The target is a bacterial ribose-phosphate diphosphokinase.

Target sequence: MEGKVTVLSPDAGGVKRAERYARHLDASVAFIYKRRDPVAHNESAALSMAGKVKDRHVLIVDDMIDTAGTVCNAAEMVREFGAKSVRITATHGIFSEPSLDRIKNAPVEEVIVTNTLPVASDIAALDKVKVLSIAPILAETLSAIFMDSSVSEIFLGENA

Starting binder sequence: SLNINSGDGNSILFENGKVISYTKDDGSYEEPTIDEDDIKDLFKSVPYDAPEKEVTVTIDGKEYDAVADRFEEDGNDYIVLKYEQ

Backbone model:
């Protein structure tokens, strides 16, 4: 995978989490925030971003995905700004309605969660959805993907 | 379509008067240095519910023309400061 990586939090409250991922990935950090503007009466127009996503491989990180509205909206924003690729990761996949349709239609290459919660079969059957067994391996696997290392190098490091 | 500002350049995120994150254009991970009194002045002078405010700040001993946004999220008070080298 060529190009630099940016880890993005969908809000300011998750920025420290994004920073921890970014340190492991040697990546930059970005986040989305809602700016209040009393002159503009359209709150969706007040969404702003800090950090660079253009021409970057963007990893959106959160602690959970429920209805997927926030993370899918974030994916659309970074795509509009010219991200090379967009991936979503979270520790917990709740996947309440209407997350299935949102994820199907989202402009993302992958959605990565752990098995801390059971994942509904219709969600798990999506090609873009990956369910990982343990959270510590999640960071190592993403590092291999973004640093042009193969995932098999991580697993083959257990030499016989 | 969305009215989104691209995040080109350097940024610093303050939460309740403290630096909690930053991005430097040169790829450096060194935390930017800003005088605590200057941070307090930002939080006194940058209003909520207003357009981005142009400010002059000293970061790592160098003066920048920067843009500050003030917002609140989940009971926390934030400023994001954006500047170019």
């Amino acid at each position: 995978m060529e190009g630099k990586v940016t880890v993005l939090s969908p809000d300011a409250g998750g920025v420290k989490r994004a920073e921890r991922y970014a340190r492991h990935l040697d990546a930059s950090v970005a986040f989305i925030y809602k700016r209040r503007d009393p002159v503009a009466h359209n709150e969706s127009a007040a969404l702003s971003m800090a950090g660079k996503v253009k021409d970057r491989h963007v990893l959106i990180v959160d602690d959970m995905i429920d209805t997927a509205g926030t993370v899918c909206n974030a994916a659309e924003m970074v795509r509009e700004f010219g991200a090379k690729s967009v991936r979503i990761t979270a520790t917990h996949g709740i996947f309440s309605e209407p997350s299935l349709d949102r994820i199907k239609n989202a402009p993302v290459e992958e959605v990565i969660v752990t098995n801390t919660l059971p994942v509904a079969s219709d969600i798990a059957a999506l090609d873009k959805v990956k369910v990982l067994s343990i959270a510590p391996i999640l960071a190592e696997t993403l590092s291999a993907i973004f640093m042009d290392s193969s995932v098999s190098e991580i697993f083959l490091g257990e030499n016989a | 379509s969305l009215n989104i500002n691209s995040g080109d350049g350097n940024s610093i995120l303050f939460e309740n008067g403290k630096v909690i994150s930053y991005t430097k254009d040169d790829g450096s991970y060194e935390e930017p240095t800003i005088d605590e009194d200057d941070i307090k002045d930002l939080f006194k002078s940058v209003p909520y519910d207003a357009p981005e405010k142009e400010v002059t700040v000293t970061i790592d001993g160098k003066e920048y023309d920067a843009v500050a946004d003030r917002f609140e999220e989940d009971g926390n008070d934030y400023i994001v400061l954006k500047y170019e080298q």

All structures and binding effects here are predictions from modelled interfaces, not measurements.

## Variant 1

Binder loop residue Pro51 grazes target Arg35, while strand residue Lys82 meets target Ala50 and hydrogen-bonds to the Met49 backbone. True or false: P51E with K82H would favor binding?

Prediction: False; binding stays about the same, and the starting design remains the reference, the best so far. Glu51 contacts target Arg35 and Arg36. His82 keeps Ala50 but hydrogen-bonds to target Tyr33 instead of Met49, apparently an even trade.

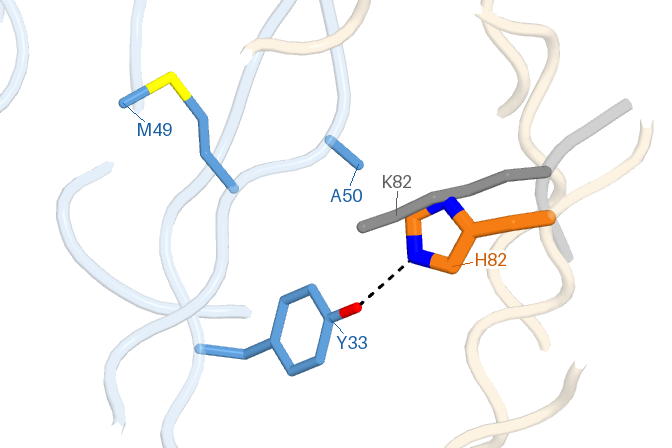
K82H beside target Tyr33, Met49 and Ala50, with the old side chain gray, the new one orange and target residues blue. In every panel, a dashed line is a polar contact in that particular model; the text counts only contacts that most of the models share.

## Variant 2

On the binder's strands, Ser11 has no lasting contact, Leu13 rests on target Val15 and Phe31, and Asp69 bonds to target Tyr33 and Arg35. Do S11I, L13R and D69V move binding up, down or neither?

Prediction: Far down, so the reference stays. The model finds no reliable placement for this binder. Putting a charge against a hydrophobic patch and removing a salt bridge could both contribute.

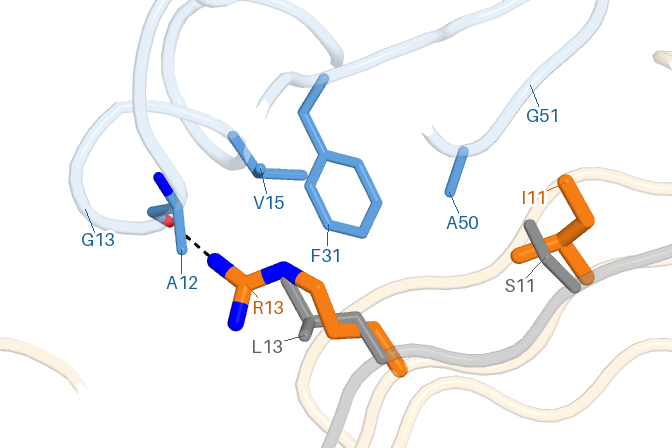
L13R and S11I near target Val15, Phe31, Ala50 and Gly51.

## Variant 3

Binder Leu2, in a loop, has no steady partner. On the strands, Leu13 covers target Val15 and Phe31, Glu52 brushes target Tyr33 and Arg35, and Glu73 hydrogen-bonds to the target backbone at Ala12 and Gly13, near the like-charged Asp11. Do L2I, L13K, E52D and E73L make a better or worse binder?

Prediction: A much worse one, which is dropped. Again no dependable complex emerges. A positive charge at binder position 13 is the shared suspect, though Leu73 also cannot make glutamate's side-chain hydrogen bonds.

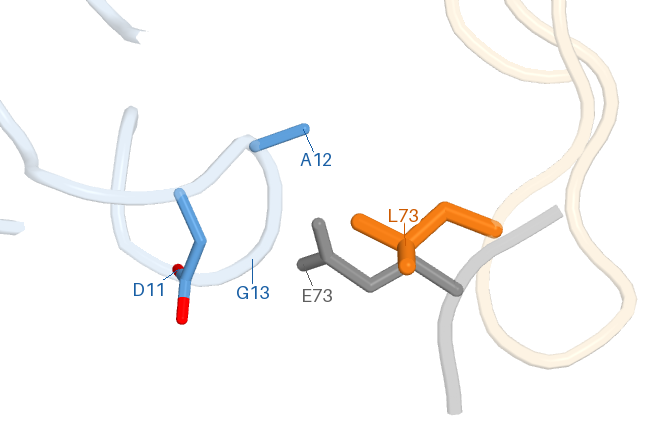
E73L beside target Asp11, Ala12 and Gly13.

## Variant 4

In the binder's loops, Ile4 lies against target Met49 and Phe81, Asn5 skims the same pair, and Tyr48 skims target Arg36. Strand residue Phe71 contacts target Ala12 and Tyr33. Which way do I4Y, N5K, Y48Q and F71V shift affinity?

Prediction: Neither way, and the reference holds. Tyr4 only grazes target Phe81, Lys5 has no steady partner, and Gln48 remains marginal. Val71 loses target Ala12 but keeps Tyr33, so a smaller hydrophobic side chain seems sufficient here.

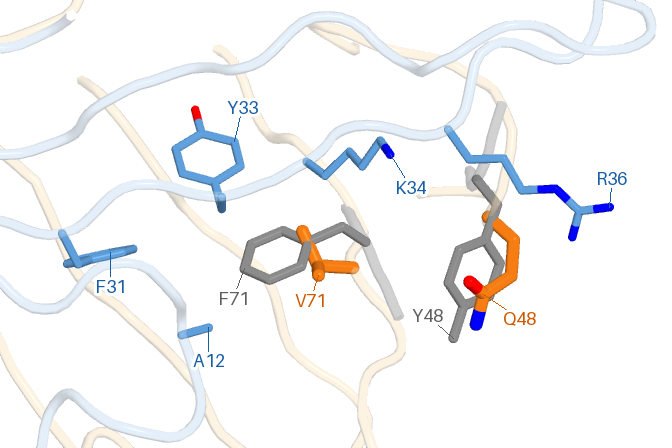
F71V and Y48Q near target Ala12, Tyr33 and Arg36.

## Variant 5

Binder strand residue Ser21 lightly touches Val15 and Glu19 on a target helix. Binder loop residue Asp8 brushes target Lys52, and terminal Gln85 is free. What is the net effect of D8E, S21V and Q85D?

Prediction: A gain in binding, making this the new reference. Val21 settles against target Val15 and Glu19, binder Thr23 reaches target Val29, and binder Pro51 meets target Arg35. Valine suits strands and hydrophobic neighbors, making it a plausible but unisolated contributor. Glu8 and Asp85 add no contacts.

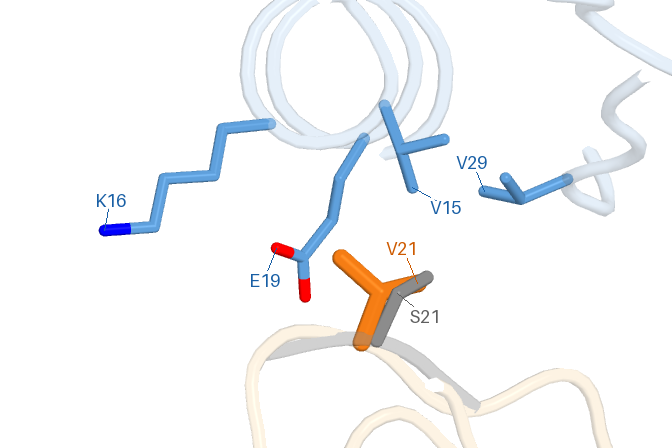
S21V among target Val15, Lys16, Glu19 and Val29.

## Variant 6

Binder loop residue Glu8 grazes target Lys52. Tyr29, in another loop, lies against target Ala22 and Arg23 and hydrogen-bonds to the Ala22 and Ala27 backbone. Strand residue Lys82 engages target Tyr33, Met49 and Ala50. Do E8K, Y29F and K82R weaken binding?

Prediction: Yes, so the reference stays. Phe29 touches more of the target but lacks the hydroxyl for those hydrogen bonds. Arg82 keeps only its bond to target Tyr33, and Lys8 loses contact. Broader packing apparently cannot offset these changes.

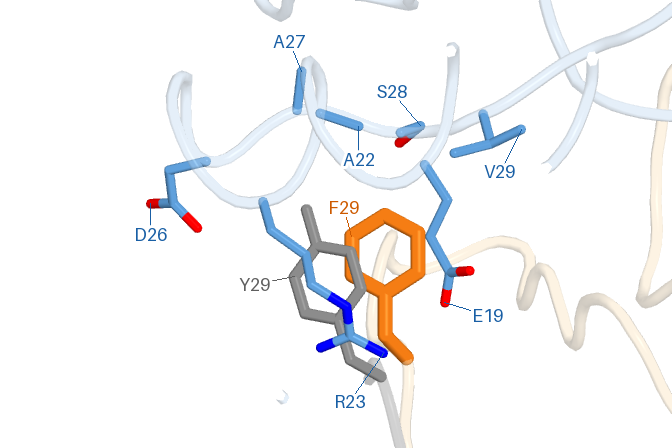
Y29F near target Glu19, Ala22, Arg23 and Ala27.

## Variant 7

In the binder's loops, Glu8 skims target Lys52 and Tyr29 bonds to target Ala22 and Ala27. On one strand, Asp69 contacts target Tyr33 and Arg35, and Phe71 contacts target Ala12 and Tyr33. True or false: E8P, Y29V, D69Q and F71I would favor binding?

Prediction: False; they strongly disfavor it and are discarded. Pro8 loses contact, and Val29 merely brushes target Ala27. Gln69 keeps its partners, and Ile71 holds target Tyr33 as the tolerated valine did, so the missing tyrosine is the likeliest cause.

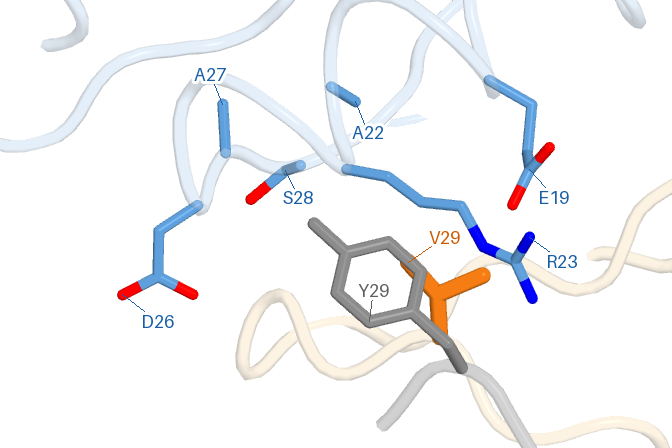
Y29V near target Ala22, Arg23 and Ala27.

## Variant 8

Binder strand residues Leu13 and Asp69 contact target Val15 and Phe31, and Tyr33 and Arg35, respectively. Binder loop residue Tyr29 holds target Ala22, Arg23 and Ala27. Up, down or flat: how does binding respond to L13R, Y29S and D69S?

Prediction: Sharply down, leaving the reference in place. No credible binding arrangement appears, as with every variant carrying a charge at binder position 13. The two serines also shorten contacting side chains, so the cause may be shared.

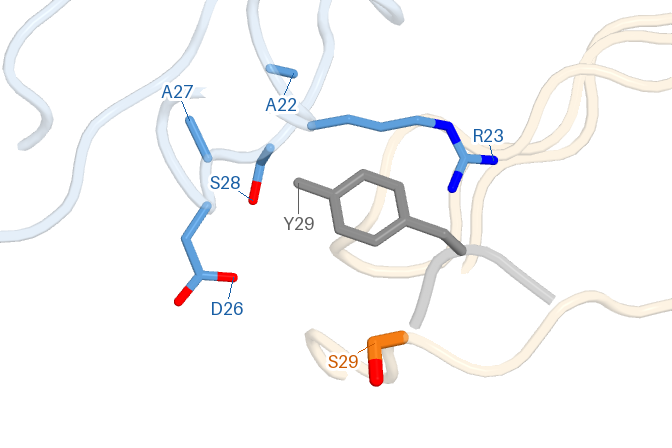
Y29S near target Ala22, Arg23 and Ala27, with the variant laid onto the earlier design's pose.

## Variant 9

Binder Ser11 grazes target Ala50 and Gly51, while Thr58, also on a binder strand, has no lasting contact. Do S11A and T58E give a better or worse binder?

Prediction: Neither; it is comparable, and the reference is kept. Ala11 just brushes target Ala50 and Glu58 stays free. Binder Thr23 gains a hydrogen bond to the target Val29 backbone, with no evident benefit.

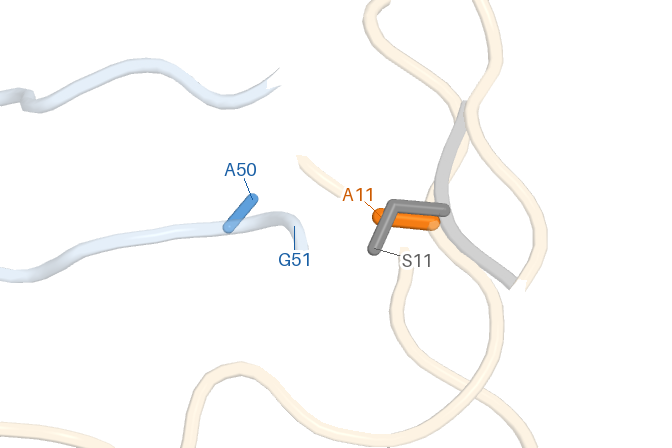
S11A beside target Ala50 and Gly51.

## Variant 10

Binder loop residue Tyr29 bonds to target Ala22 and Ala27. On the binder's last strand, Tyr78 touches target Ala12, and Val80 sits against target Phe31 and Tyr33. In which direction do Y29V, Y78R and V80I shift affinity?

Prediction: Steeply downward, so none is retained. Arg78 and Ile80 preserve their contacts, but Val29 only skims target Arg23. Binder Asp69 and Glu73 also lose some packing. Suspicion again falls on removing the tyrosine at 29, though it never changes alone.

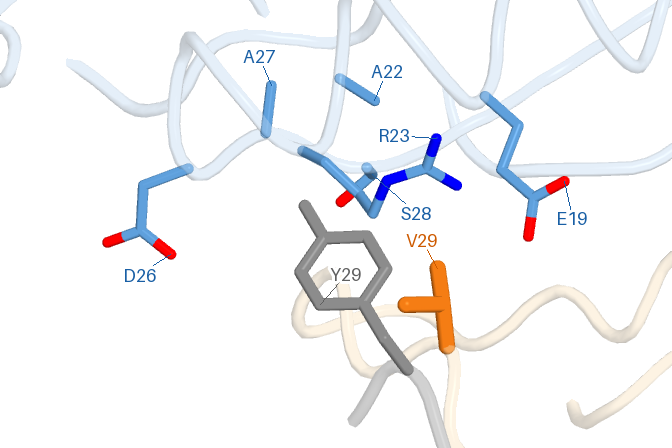
Y29V near target Glu19, Ala22, Arg23 and Ala27.

## Variant 11

Binder loop residue Gly9 has no steady partner, while strand residue Lys82 contacts target Tyr33, Met49 and Ala50. What net effect do G9S and K82H have on binding?

Prediction: Essentially none, and the reference stands. Ser9 stays free. His82 gives up target Met49 but keeps Ala50 and the hydrogen bond to Tyr33, which seems enough to stand in for lysine.

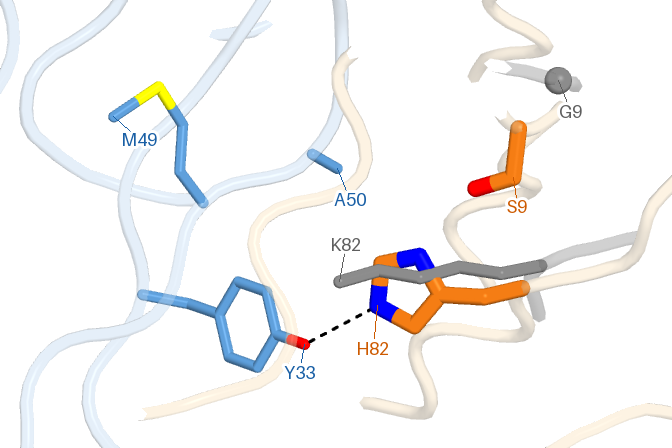
K82H and G9S, with target Tyr33, Met49 and Ala50.

## Variant 12

Binder Gly9, in a loop, and Val67, on a strand, lack lasting contacts. Binder strand residues Ser11 and Lys82 respectively graze target Ala50 and Gly51 and engage target Tyr33, Met49 and Ala50. Do G9S, S11A, V67L and K82H make a weaker binder?

Prediction: No, a stronger one, which becomes the reference. Ala11 and His82 both lie against target Ala50, His82 holds Tyr33, and Ser9 brushes Gly51 and Lys52. Binder Gly7 now forms backbone hydrogen bonds with target Val53 and Lys54, and binder Glu8 meets Lys54.

This docking of the loop may explain the gain. Only V67L is untried, yet Leu67 makes no steady target contact, so it may act indirectly or the mutations may work in combination.

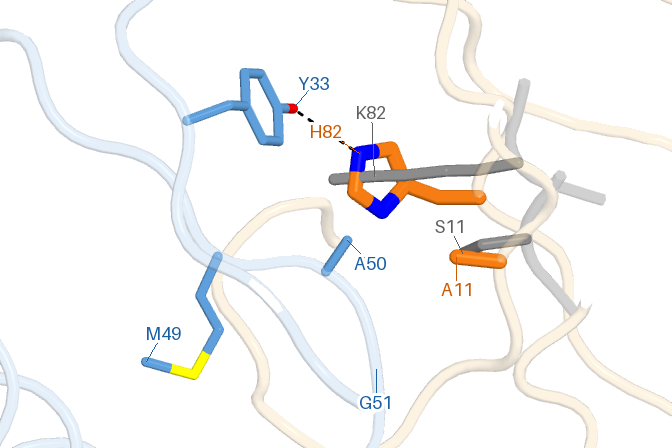
K82H and S11A beside target Tyr33, Met49, Ala50 and Gly51.

## Variant 13

Binder loop residue Asn5 rests on target Phe81, and strand residue Val80 on target Phe31 and Tyr33. True or false: N5Q with V80F would favor binding?

Prediction: False; binding falls greatly, and the reference stays. The binder shifts: Phe80 trades target Tyr33 for Ala50, Gln5 moves to target Ser28 and Arg56, and the loop releases target Val53 and Lys54. Phenylalanine may be too bulky for a site where valine and isoleucine both keep their contacts.

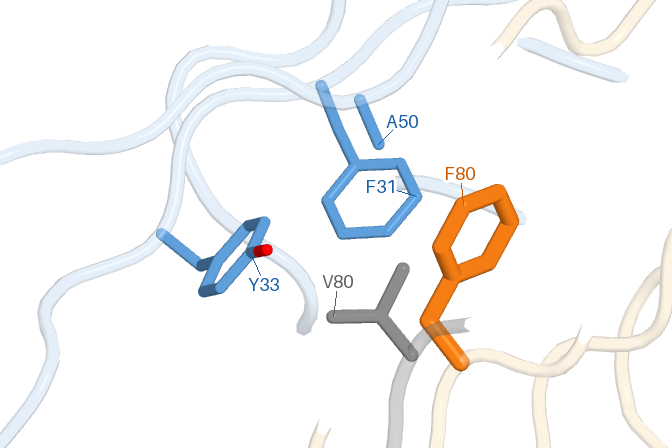
V80F among target Phe31, Tyr33 and Ala50.

## Variant 14

In the binder's opening loop, Asn5 contacts target Phe81 and Gly7 pairs with the target backbone at Val53 and Lys54. With N5W and G7H, is binding up, down or flat?

Prediction: Down, so both are dropped. The loop pairs with a different stretch of target backbone, Trp5 with Leu47 and Met49, and His7 with Met49 and Gly51. Binder Glu8 loses its salt bridge to target Lys54, and binder Asn10 its bond to target Lys52. The larger side chains probably disfavor the earlier arrangement.

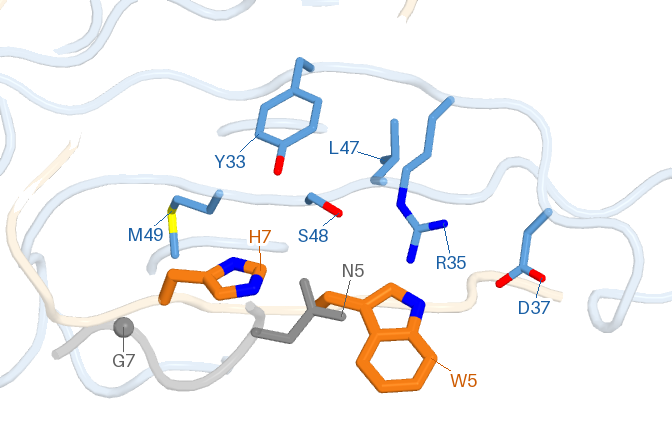
G7H and N5W near target Leu47, Ser48 and Met49, with the old binder laid onto the new pose.

## Variant 15

Binder Ser6 skims target Phe81 and binder Tyr48 lies against target Arg36, both from loops. Would S6P with Y48F give a better or worse binder?

Prediction: A better one, which takes over as the reference. Pro6 sits against target Phe81, while Phe48 only grazes Arg36. Proline offers a nonpolar ring to the aromatic side chain and may stiffen the loop, making it the likelier contributor.

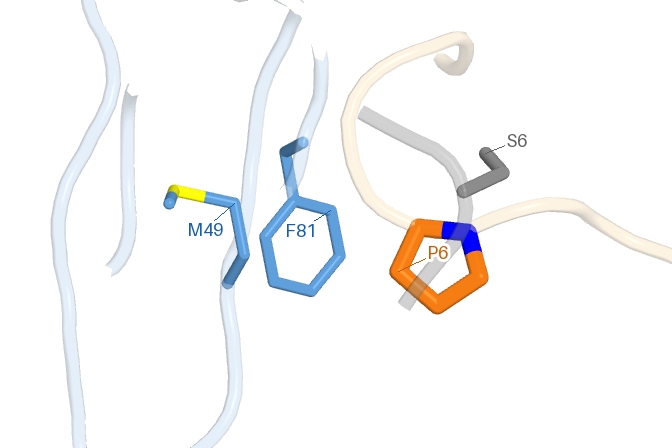
S6P beside target Met49 and Phe81.

## Variant 16

In the binder's opening loop, Pro6 contacts target Phe81 and Ser9 brushes target Gly51 and Lys52. Which way do P6S and S9F move affinity?

Prediction: Far downward, and the reference holds. Ser6 leaves target Phe81, which binder Asn5 takes up, and grazes target Lys54. Phe9 only skims target Lys52. Losing proline may matter, but serine served at position 6 in earlier references, so the bulky Phe9 is also suspect.

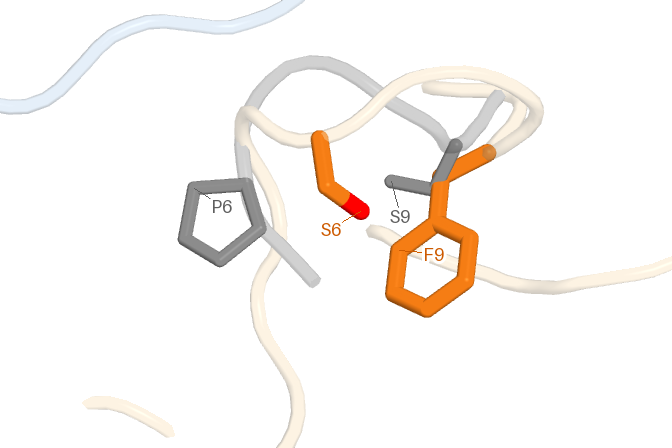
P6S and S9F, with the old binder laid onto the new pose and no target residue close enough to draw.

## Variant 17

Binder loop residue Gly7 pairs with target Val53 and Lys54, and neighboring Glu8 salt-bridges Lys54. On the binder's strands, Ile20 makes a backbone hydrogen bond to target Lys16, and His82 holds target Tyr33 and Ala50. What is the net effect of G7Y, E8W, I20E and H82M?

Prediction: A large loss in binding, so all are discarded. Tyr7 only brushes target Phe81, Trp8 has no steady partner, and Met82 scarcely reaches target Tyr33. Glu20 keeps its bond to target Lys16 and adds packing, which apparently cannot compensate for the lost polar contacts.

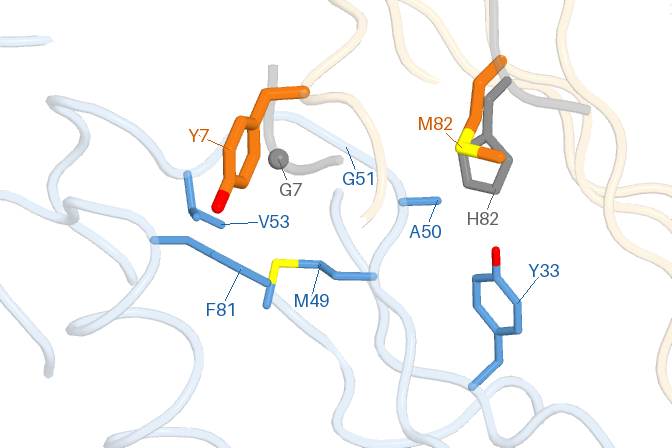
G7Y and H82M near target Tyr33, Ala50, Val53 and Phe81.

## Variant 18

Binder loop residue Pro6 rests on target Phe81, strand residue Leu13 covers target Val15 and Phe31, and loop residue Asp25 salt-bridges target Lys4 and Arg56. Do P6V, L13V and D25N weaken binding?

Prediction: Yes, greatly, and the reference stays. Val6 keeps target Phe81 and adds Met49, but the shorter Val13 loses target Val15. Neutral Asn25 forfeits the salt bridges and just grazes target Lys52. Lost reach and lost charge probably both contribute.

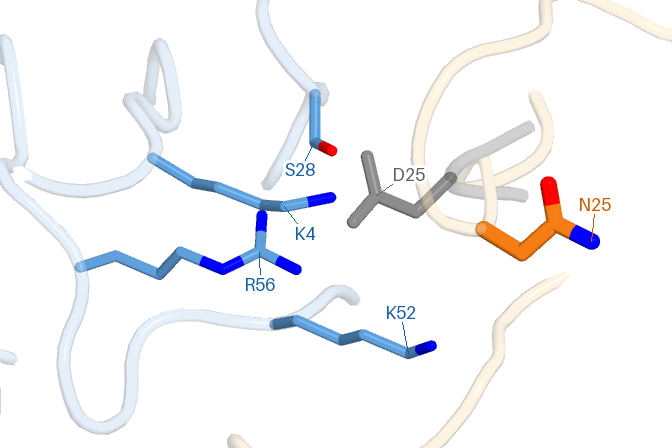
D25N near target Lys4, Ser28, Lys52 and Arg56.

## What the predictions favor

The best design is variant 15, which carries S6P, D8E, G9S, S11A, S21V, Y48F, V67L, K82H and Q85D and is predicted to bind far better than the start.

Final sequence: SLNINPGESNAILFENGKVIVYTKDDGSYEEPTIDEDDIKDLFKSVPFDAPEKEVTVTIDGKEYDALADRFEEDGNDYIVLHYED

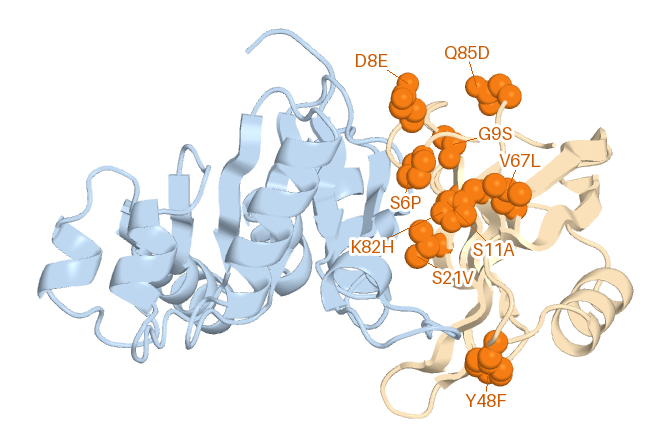
The final complex, with the target pale blue, the binder pale orange and side chains that differ from the start as orange spheres.

Since mutations always come in groups, preferences at single positions are inferences. The predictions favor well-fitted hydrophobic side chains on the binder's strands: Leu13 against target Val15 and Phe31, Val21 against target Val15 and Val29, and Val80 against target Phe31 and Tyr33. Binder position 71 appears to accept phenylalanine or valine, and position 82 histidine or lysine, both able to hydrogen-bond to target Tyr33.

Around that core, they favor binder Tyr29, whose hydroxyl can reach the target backbone at Ala22 and Ala27. Acidic binder residues meet the target's positive charges: Glu8 with Lys54, Asp25 with Lys4 and Arg56, and Asp69 with Arg35. The binder's opening loop fares best with Pro6 on target Phe81 and Gly7 paired with the target backbone at Val53 and Lys54.

The predictions argue against a positive charge or a shorter side chain at binder position 13, replacing Tyr29, neutralizing Asp25, and placing large rings at binder positions 7, 8, 9 or 80.